# Nanobody design against ribonuclease VapC

Target, bacterial ribonuclease VapC: MAVLIDTSILIAYERGQLDIATHVVGREAEGFSLSVISASELLHGVQRAADAAIQARRLAFVEAILARFPVLEIDLEVTRTHAILWSNLAQRGEMIGVHDSWIAATCIAHGLTLVTANIREFDRVPGLQLENWSRP

Starting nanobody, numbered sequentially along its chain: EVQLVESGGGLVQPGGSLRLSCTASGMFSSINVGGWYRQAPGNQRELAATITSKGVALYADSVKGRFTISRDKNTVYLQMNSLKPEDTAVYYCHLRIAPGPTLSEPYWGQGTQVTVSS

A model of the two together, with the target as the first chain:
Amino acid sequence: MAVLIDTSILIAYERGQLDIATHVVGREAEGFSLSVISASELLHGVQRAADAAIQARRLAFVEAILARFPVLEIDLEVTRTHAILWSNLAQRGEMIGVHDSWIAATCIAHGLTLVTANIREFDRVPGLQLENWSRP
Amino acid sequence: EVQLVESGGGLVQPGGSLRLSCTASGMFSSINVGGWYRQAPGNQRELAATITSKGVALYADSVKGRFTISRDKNTVYLQMNSLKPEDTAVYYCHLRIAPGPTLSEPYWGQGTQVTVSS
């Protein structure tokens, strides 16, 4: 099943806390993608770097990630899905963060499984399939 | 090469029911997401209902409680009950279909007229 990789997983990978390769081996035919929201978060991380050496290292990592994976944009299809999802979550009093809501809407609109470290927040989203990469 | 065949539209009196069907044919692995959009003359297209890969339905507030989206392997259905004149629109099937275990691609039906008039 096609997968969308959340920012939290990419940050863990950068820090050596997670090995993405162990989860992709044997699944190369499956689609692995990023949200434009995750791309934005990573690029913001580059801009916030405290010194030039850290900034250069983060930029190199981020650009390699952006070159490696398709980045899914927020088009009208995702936007219309988000409006319905947001209204549903609000009616249940189960709101999630704004950025996470757009990532969830992208997954729902495209029929993707989400890989994230933030399981508790995304468990609130009806019909969102989550994949756990903390175990083989 | 994937083709969508829509059916079930037509003319109905207020309070009536219609059932739309959208069947995918050709070479593909799965229908990842099913959806029905609608567009009344002079209006923007709106998403009426969508059904996720887990079979969970989401509905626009304007149709919630009256419309039911469902799916089987190759077909997505929209049961429309308690129809109102404001439901008059062209209804477009929108499916995301994967040719294999890869990312899905969007496919649109040609549209099916639903007319609700007294």
């Amino acid at each position: 099943m096609a997968v969308l990789i959340d920012t939290s997983i990419l940050i863990a990978y950068e820090r050596g806390q997670l090995d993405i390769a162990t989860h992709v081996v044997g699944r190369e035919a499956e689609g692995f993608s990023l949200s434009v929201i995750s791309a934005s978060e990573l690029l913001h991380g580059v801009q916030r770097a405290a010194d030039a050496a850290i900034q250069a290292r983060r930029l190199a990592f981020v650009e390699a990630i952006l070159a490696r994976f398709p980045v899914l944009e927020i088009d009208l299809e995702v936007t219309r899905t988000h409006a319905i999802l947001w209204s549903n979550l609000a009616q249940r009093g189960e709101m999630i963060g704004v950025h996470d809501s757009w990532i969830a809407a992208t997954c729902i609109a495209h029929g993707l499984t989400l890989v994230t470290a933030n399981i508790r927040e995304f468990d609130r989203v009806p019909g969102l399939q989550l994949e756990n990469w903390s175990r083989p | 090469e994937v083709q969508l065949v829509e059916s079930g539209g037509g003319l109905v009196q207020p309070g009536g029911s219609l059932r739309l069907s959208c069947t995918a044919s050709g070479m593909f692995s799965s229908i990842n997401v099913g959806g029905w959009y609608r567009q009344a003359p002079g209006n923007q297209r709106e998403l009426a209902a969508t059904i996720t890969s887990k079979g969970v339905a989401l509905y626009a507030d304007s149709v919630k409680g009256r419309f039911t989206i469902s799916r089987d392997k190759n077909t997505v259905y929209l049961q429309m009950n308690s129809l109102k004149p404001e439901d008059t629109a062209v209804y477009y099937c929108h499916l995301r279909i994967a040719p294999g275990p890869t990312l899905s691609e969007p496919y649109w039906g040609q549209g099916t007229q639903v007319t609700v008039s007294s």

All structures here, and all gains, losses and neutral effects, are computational estimates rather than measurements.

## Design 1

With P to G at position 101, the binder's predicted affinity for the target rises sharply. In CDR3, P101 rests against target A29 and E30, whereas glycine makes no lasting contact. Meanwhile, binder T52 gains a hydrogen bond to the backbone of target G127. Removing the rigid proline ring may let the binder settle more comfortably. This design becomes the parent sequence.

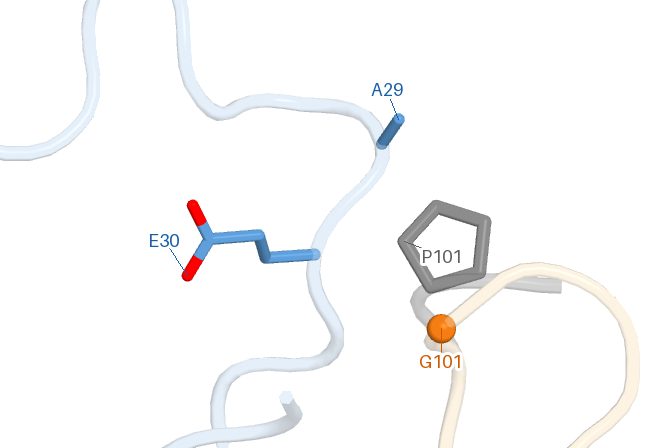
P to G at position 101 beside target A29 and E30, with the old side chain gray, the new residue orange and target residues blue. Each close-up shows one of several predicted models, with close polar atoms joined by dashes; the text counts only contacts that most of the models share.

## Design 2

The V to S change at position 56 seems to hurt predicted binding badly. This CDR2 valine lies against target loop residues P126 and G127, and the smaller, polar serine keeps only G127. Binder T52 and K54 also lose their contacts with target G127, and binder K64 its hydrogen bond to target Q91. Nonpolar contact with the proline probably helps seat CDR2. The parent sequence stays.

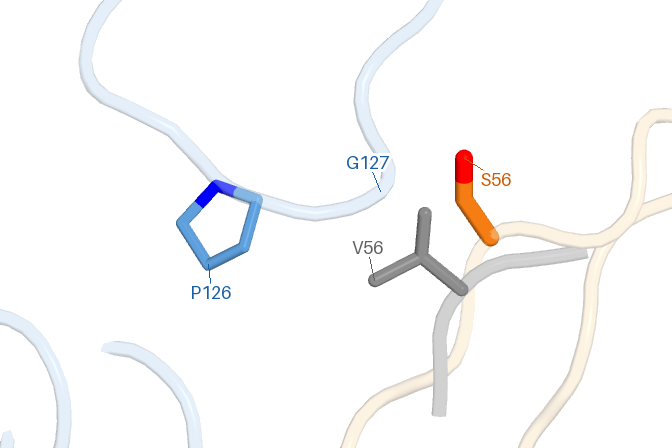
V to S at position 56, with target P126 and G127.

## Design 3

Our model suggests that Y to D at position 59 has little effect on recognition of the target. Either side chain at this CDR2 position only grazes target I84, which may be why trading an aromatic ring for a negative charge matters so little. The change is not kept.

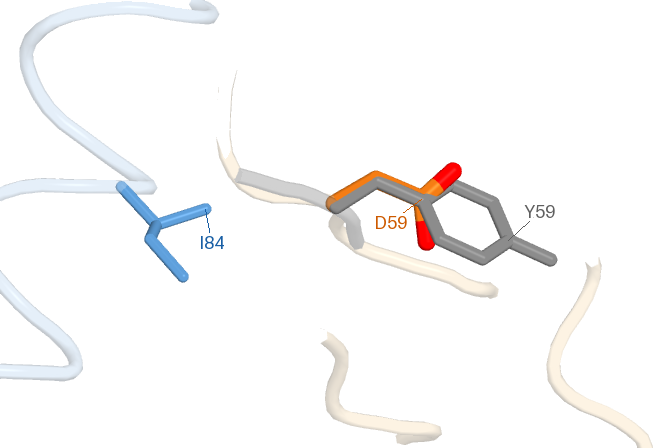
Y to D at position 59, with target I84.

## Design 4

What is modeled here is T to I at position 50 with G to R at position 100, and the pair appears to enhance binding. Neither original residue holds a steady contact. In CDR2, I50 now brushes target T81, I108 and A109, a largely nonpolar helical patch suited to isoleucine, while R100 in CDR3 just reaches target A29.

Binder L58 trades target I108 for N88, binder L103 gains target S33, and target G127 loses its hydrogen bond with binder T52 and its contact with binder K54. This design alone cannot separate the two changes, and both enter the parent sequence.

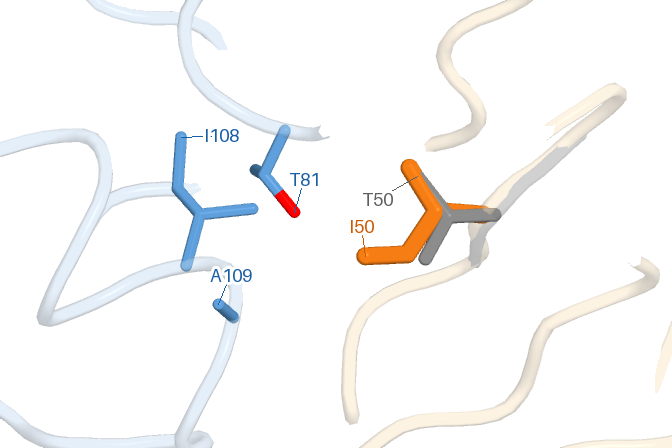
T to I at position 50, with target T81, I108 and A109.

## Design 5

With R to G at position 100, predicted affinity stays about where it was. The faint contact with target A29 disappears, and binder L103 leaves target S33 and P70. Since the arginine seems dispensable, the previous gain probably comes from I50. The parent sequence is unchanged and keeps R100.

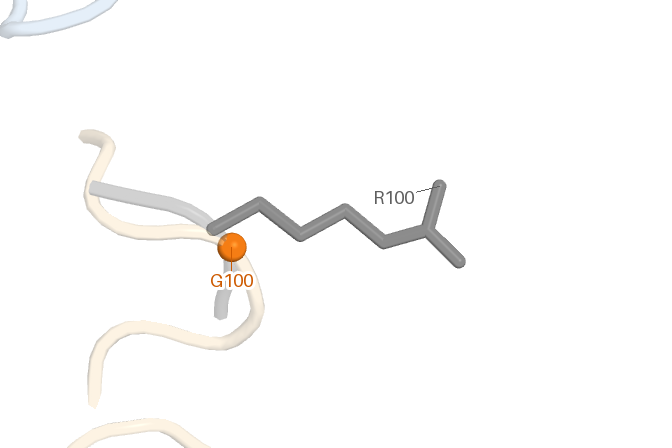
R to G at position 100, with no target residue close enough to draw.

## Design 6

The changes N to R at position 32 and I to L at position 50 seem to do little to predicted binding. In CDR1, R32 skims target H110 and G111 as asparagine does, and also reaches A2. Leucine sits more firmly than isoleucine against target T81 and I108. Binder L58 returns from target N88 to I108, while binder R96 and L103 lose packing against target E77 and S33, respectively. These shifts may cancel out. Neither change is kept.

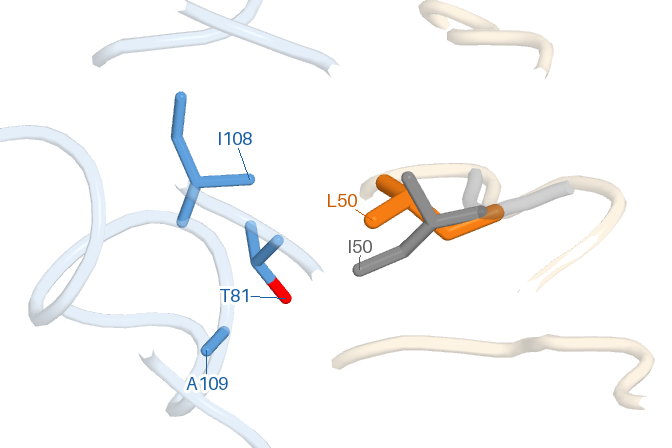
I to L at position 50, with target T81, I108 and A109.

## Design 7

Our model suggests that T to N at position 52 with T to G at position 102 enhances recognition of the target. In CDR2, T52 simply leans on target G127, whereas N52 hydrogen-bonds to its backbone, a natural partner for an amide. In CDR3, threonine's light contacts with target A2 and A29 give way to a hydrogen bond between the backbones of G102 and target A29, perhaps because glycine allows a closer approach.

Binder L47 also gains target T81, and binder L58 gains target L85. Either change could be responsible, and both join the parent sequence.

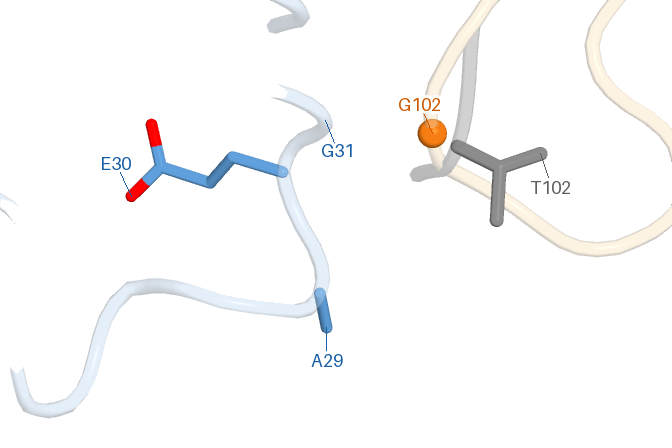
T to G at position 102, with target A29, E30 and G31.

## Design 8

What is modeled here is V to I at position 33 with V to E at position 56, and the pair appears to impair binding. In CDR1, I33 settles on target G111, replacing valine's glancing contacts with target I108 through G111. Binder E56 keeps target G127 but loses P126, and binder L58 leaves target L85 and N88 for I108. Serine at position 56 also loses the proline, so the charged glutamate is the likelier cause. Both changes are dropped.

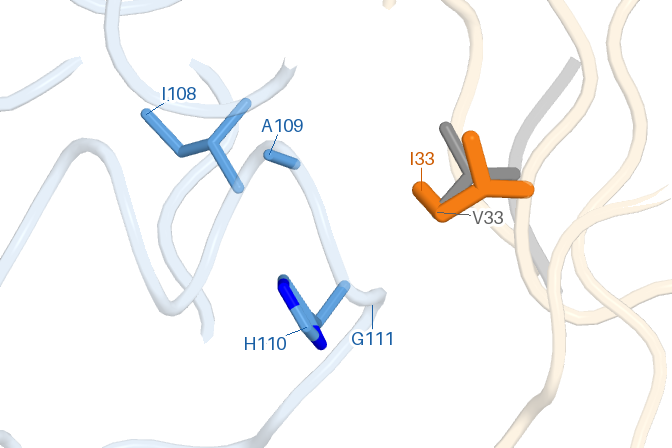
V to I at position 33, with target I108, A109, H110 and G111.

## Design 9

With R to N at position 96, predicted affinity falls steeply. This CDR3 arginine forms a salt bridge with target E77 and both hydrogen-bonds to and rests against target H110. With asparagine, the binder cannot be placed reliably on the target. A short, neutral side chain presumably lacks the reach and charge to engage both partners. The parent sequence keeps R96.

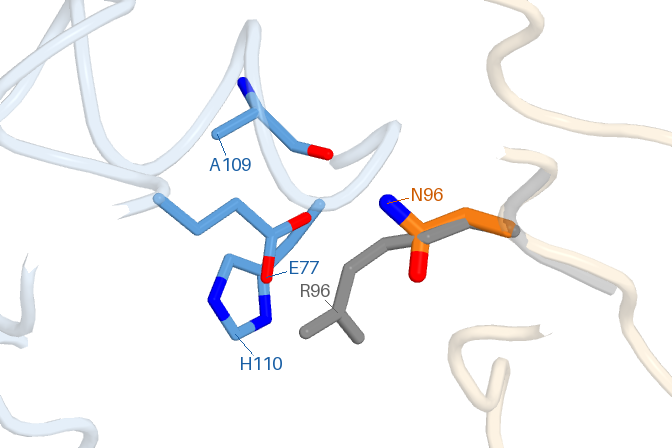
R to N at position 96, laid onto the parent's pose, with target E77, A109 and H110.

## Design 10

The changes I to T at position 50 and G to A at position 101 seem to hurt predicted binding. Threonine gives up the light contacts with target T81, I108 and A109, while alanine, like glycine, only grazes target A29. Binder L58 shifts from target L85 to I108. The loss fits the earlier evidence for I50, although alanine may also restrict the loop. Neither change is kept.

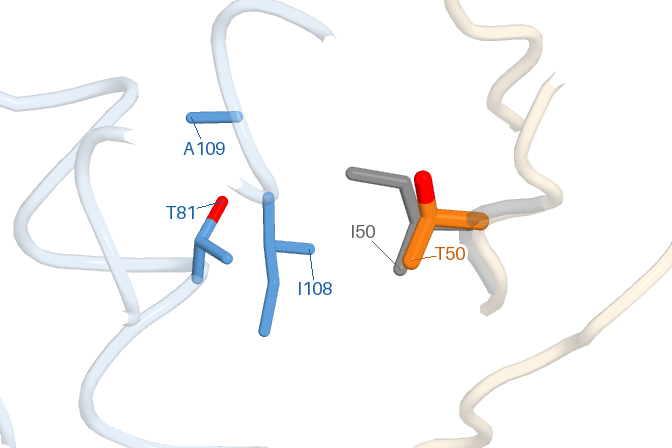
I to T at position 50, with target T81, I108 and A109.

## Design 11

Our model suggests that K to W at position 54 with L to N at position 103 strongly hinders recognition of the target. In CDR2, tryptophan lies against target M1 and Q129, where lysine only brushes Q129. In CDR3, polar asparagine loses leucine's nonpolar contact with target P70.

Binder L47 loses target T81, binder V56 loses target P126, and binder L58 moves from target L85 to I108. The bulky ring, the missing leucine or both may unsettle the interface. The parent sequence stays.

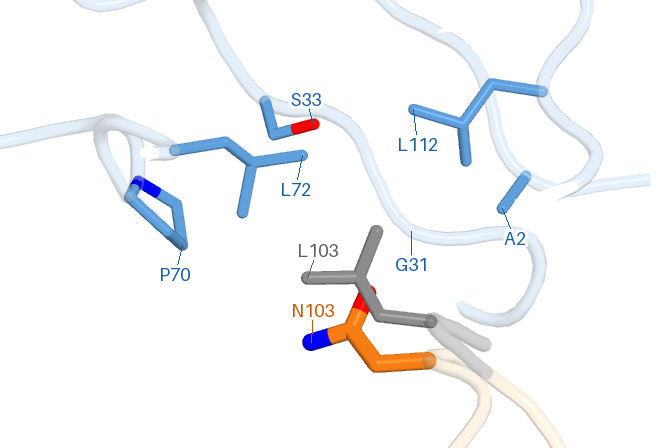
L to N at position 103, with target residues including S33, P70, L72 and L112.

## Design 12

What is modeled here is V to L at position 56 with R to H at position 96, and the pair appears to impair binding severely. The binder adopts a different pose, with H96 against target Q129 instead of E77 and H110. Binder L56 retains target P126 but not G127. Histidine is shorter than arginine and mostly neutral, so the lost salt bridge is a plausible cause, though leucine may contribute. Both changes are dropped.

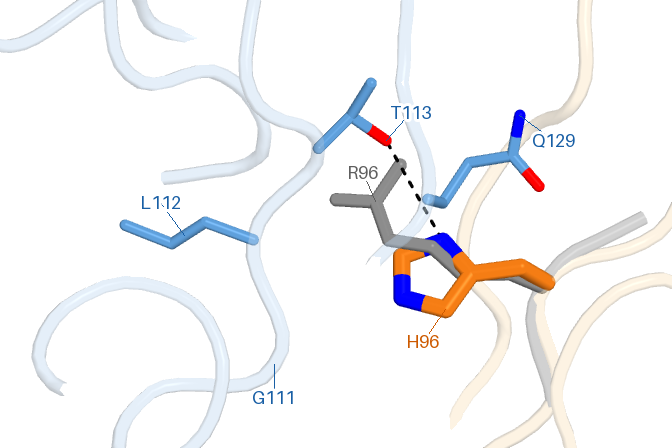
R to H at position 96, with the old binder laid onto the new pose beside target G111, L112, T113 and Q129.

## Design 13

With Y to L at position 59 and R to N at position 96, predicted affinity falls sharply. No dependable pose emerges, so nothing can be said of what replaces tyrosine's faint contact with target I84 or arginine's bonds to target E77 and H110. Design 9 shows that the change at position 96 is enough for such a loss. Neither change is kept.

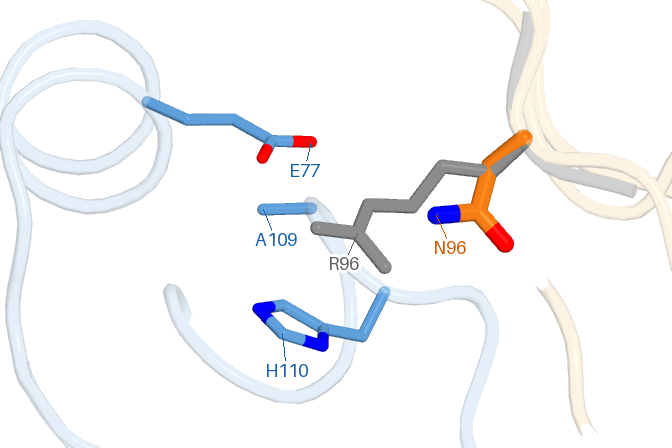
R to N at position 96, overlaid on the parent's pose near target E77, A109 and H110.

## Design 14

The changes V to T at position 33 and R to S at position 96 seem to hurt predicted binding greatly. The binder's placement is again uncertain. In the parent sequence, V33 only skirts target I108 through G111, while R96 holds target E77 and H110, so the small, uncharged serine is the stronger suspect. The parent sequence stays.

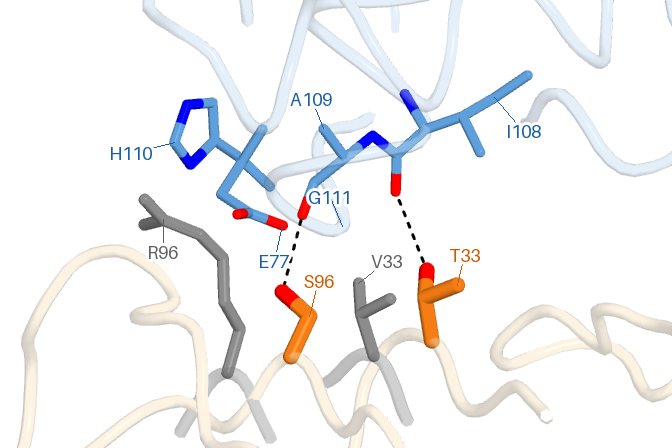
R to S at position 96 and V to T at position 33, with target E77 and I108 through G111.

## Design 15

Our model suggests that I to V at position 50 with H to N at position 94 greatly hinders recognition of the target. Of isoleucine's light contacts, the shorter valine keeps only target I108. In CDR3, H94 presses against target E77, which asparagine scarcely reaches.

Binder L58 leaves target L85 and N88 for I108, and binder R96 gains a hydrogen bond to the backbone of target A109. The smaller side chains may leave the interface underfilled, but their effects cannot be separated. Both changes are dropped.

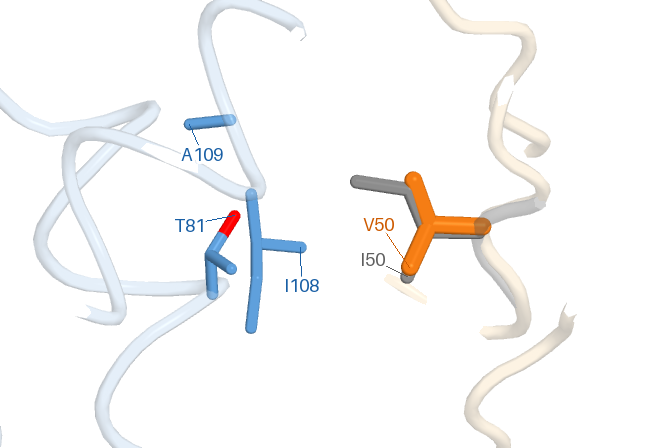
I to V at position 50, with target T81, I108 and A109.

## Design 16

What is modeled here is Y to F at position 59, and it appears to leave binding essentially unaffected. Both rings just brush target I84, so the tyrosine hydroxyl seems to add little. The parent sequence keeps Y59.

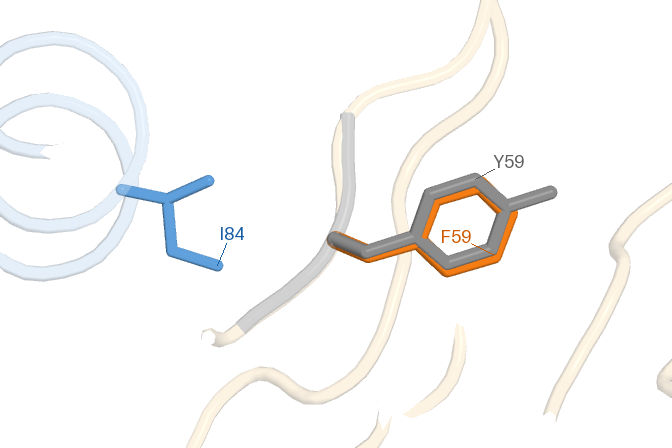
Y to F at position 59, with target I84.

## Design 17

With Y to E at position 59, predicted affinity stays about level. Glutamate has the same marginal contact with target I84 as tyrosine, aspartate and phenylalanine, suggesting a tolerant position at the edge of the interface. The change is not kept.

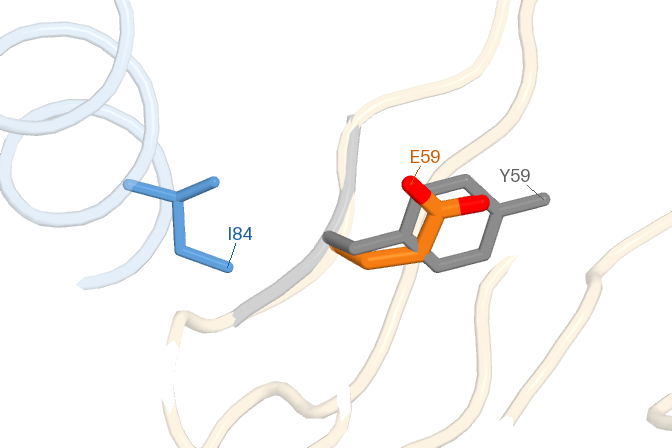
Y to E at position 59, with target I84.

## What the predictions favor

Design 7 is the best overall, with a confidently modeled interface and far better predicted binding than the start. It carries T to I at position 50, T to N at position 52, G to R at position 100, P to G at position 101 and T to G at position 102.

Final sequence: EVQLVESGGGLVQPGGSLRLSCTASGMFSSINVGGWYRQAPGNQRELAAIINSKGVALYADSVKGRFTISRDKNTVYLQMNSLKPEDTAVYYCHLRIAPRGGLSEPYWGQGTQVTVSS

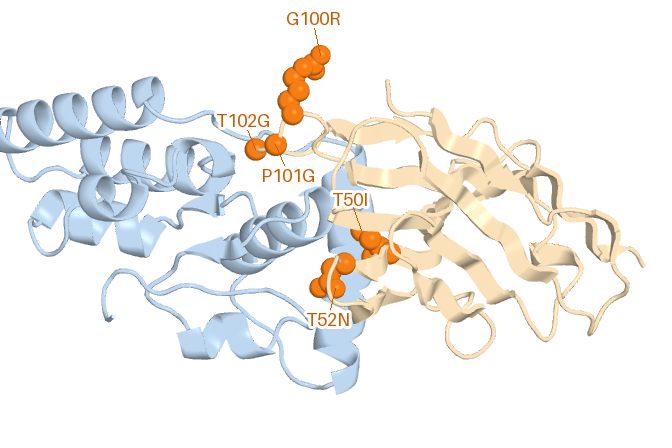
The final complex, with the target pale blue, the binder pale orange and side chains that differ from the start as orange spheres.

Above all, the predictions favor arginine at binder position 96, long and positively charged, spanning target E77 and H110. Every design that replaces it fares far worse. They also favor glycine over proline at position 101. The best CDR3 places H94 against target E77, G102 against the backbone of target A29, and L103 against target P70, though these positions are only tested in paired changes.

In CDR2, the predictions favor isoleucine or perhaps leucine at position 50, facing target T81 and I108, and valine at position 56, against target P126. Binder N52, introduced alongside G102, supplies a hydrogen bond to target G127. Binder L58, S104 and framework residues Y37, R45, L47, D61 and K64 also contact the target but are never varied.

Binder positions 59 and 100 tolerate the alternatives tried. The predictions argue against polar or charged side chains at position 56 and, less certainly, against smaller ones at positions 50 and 94, or tryptophan at position 54 combined with asparagine at position 103.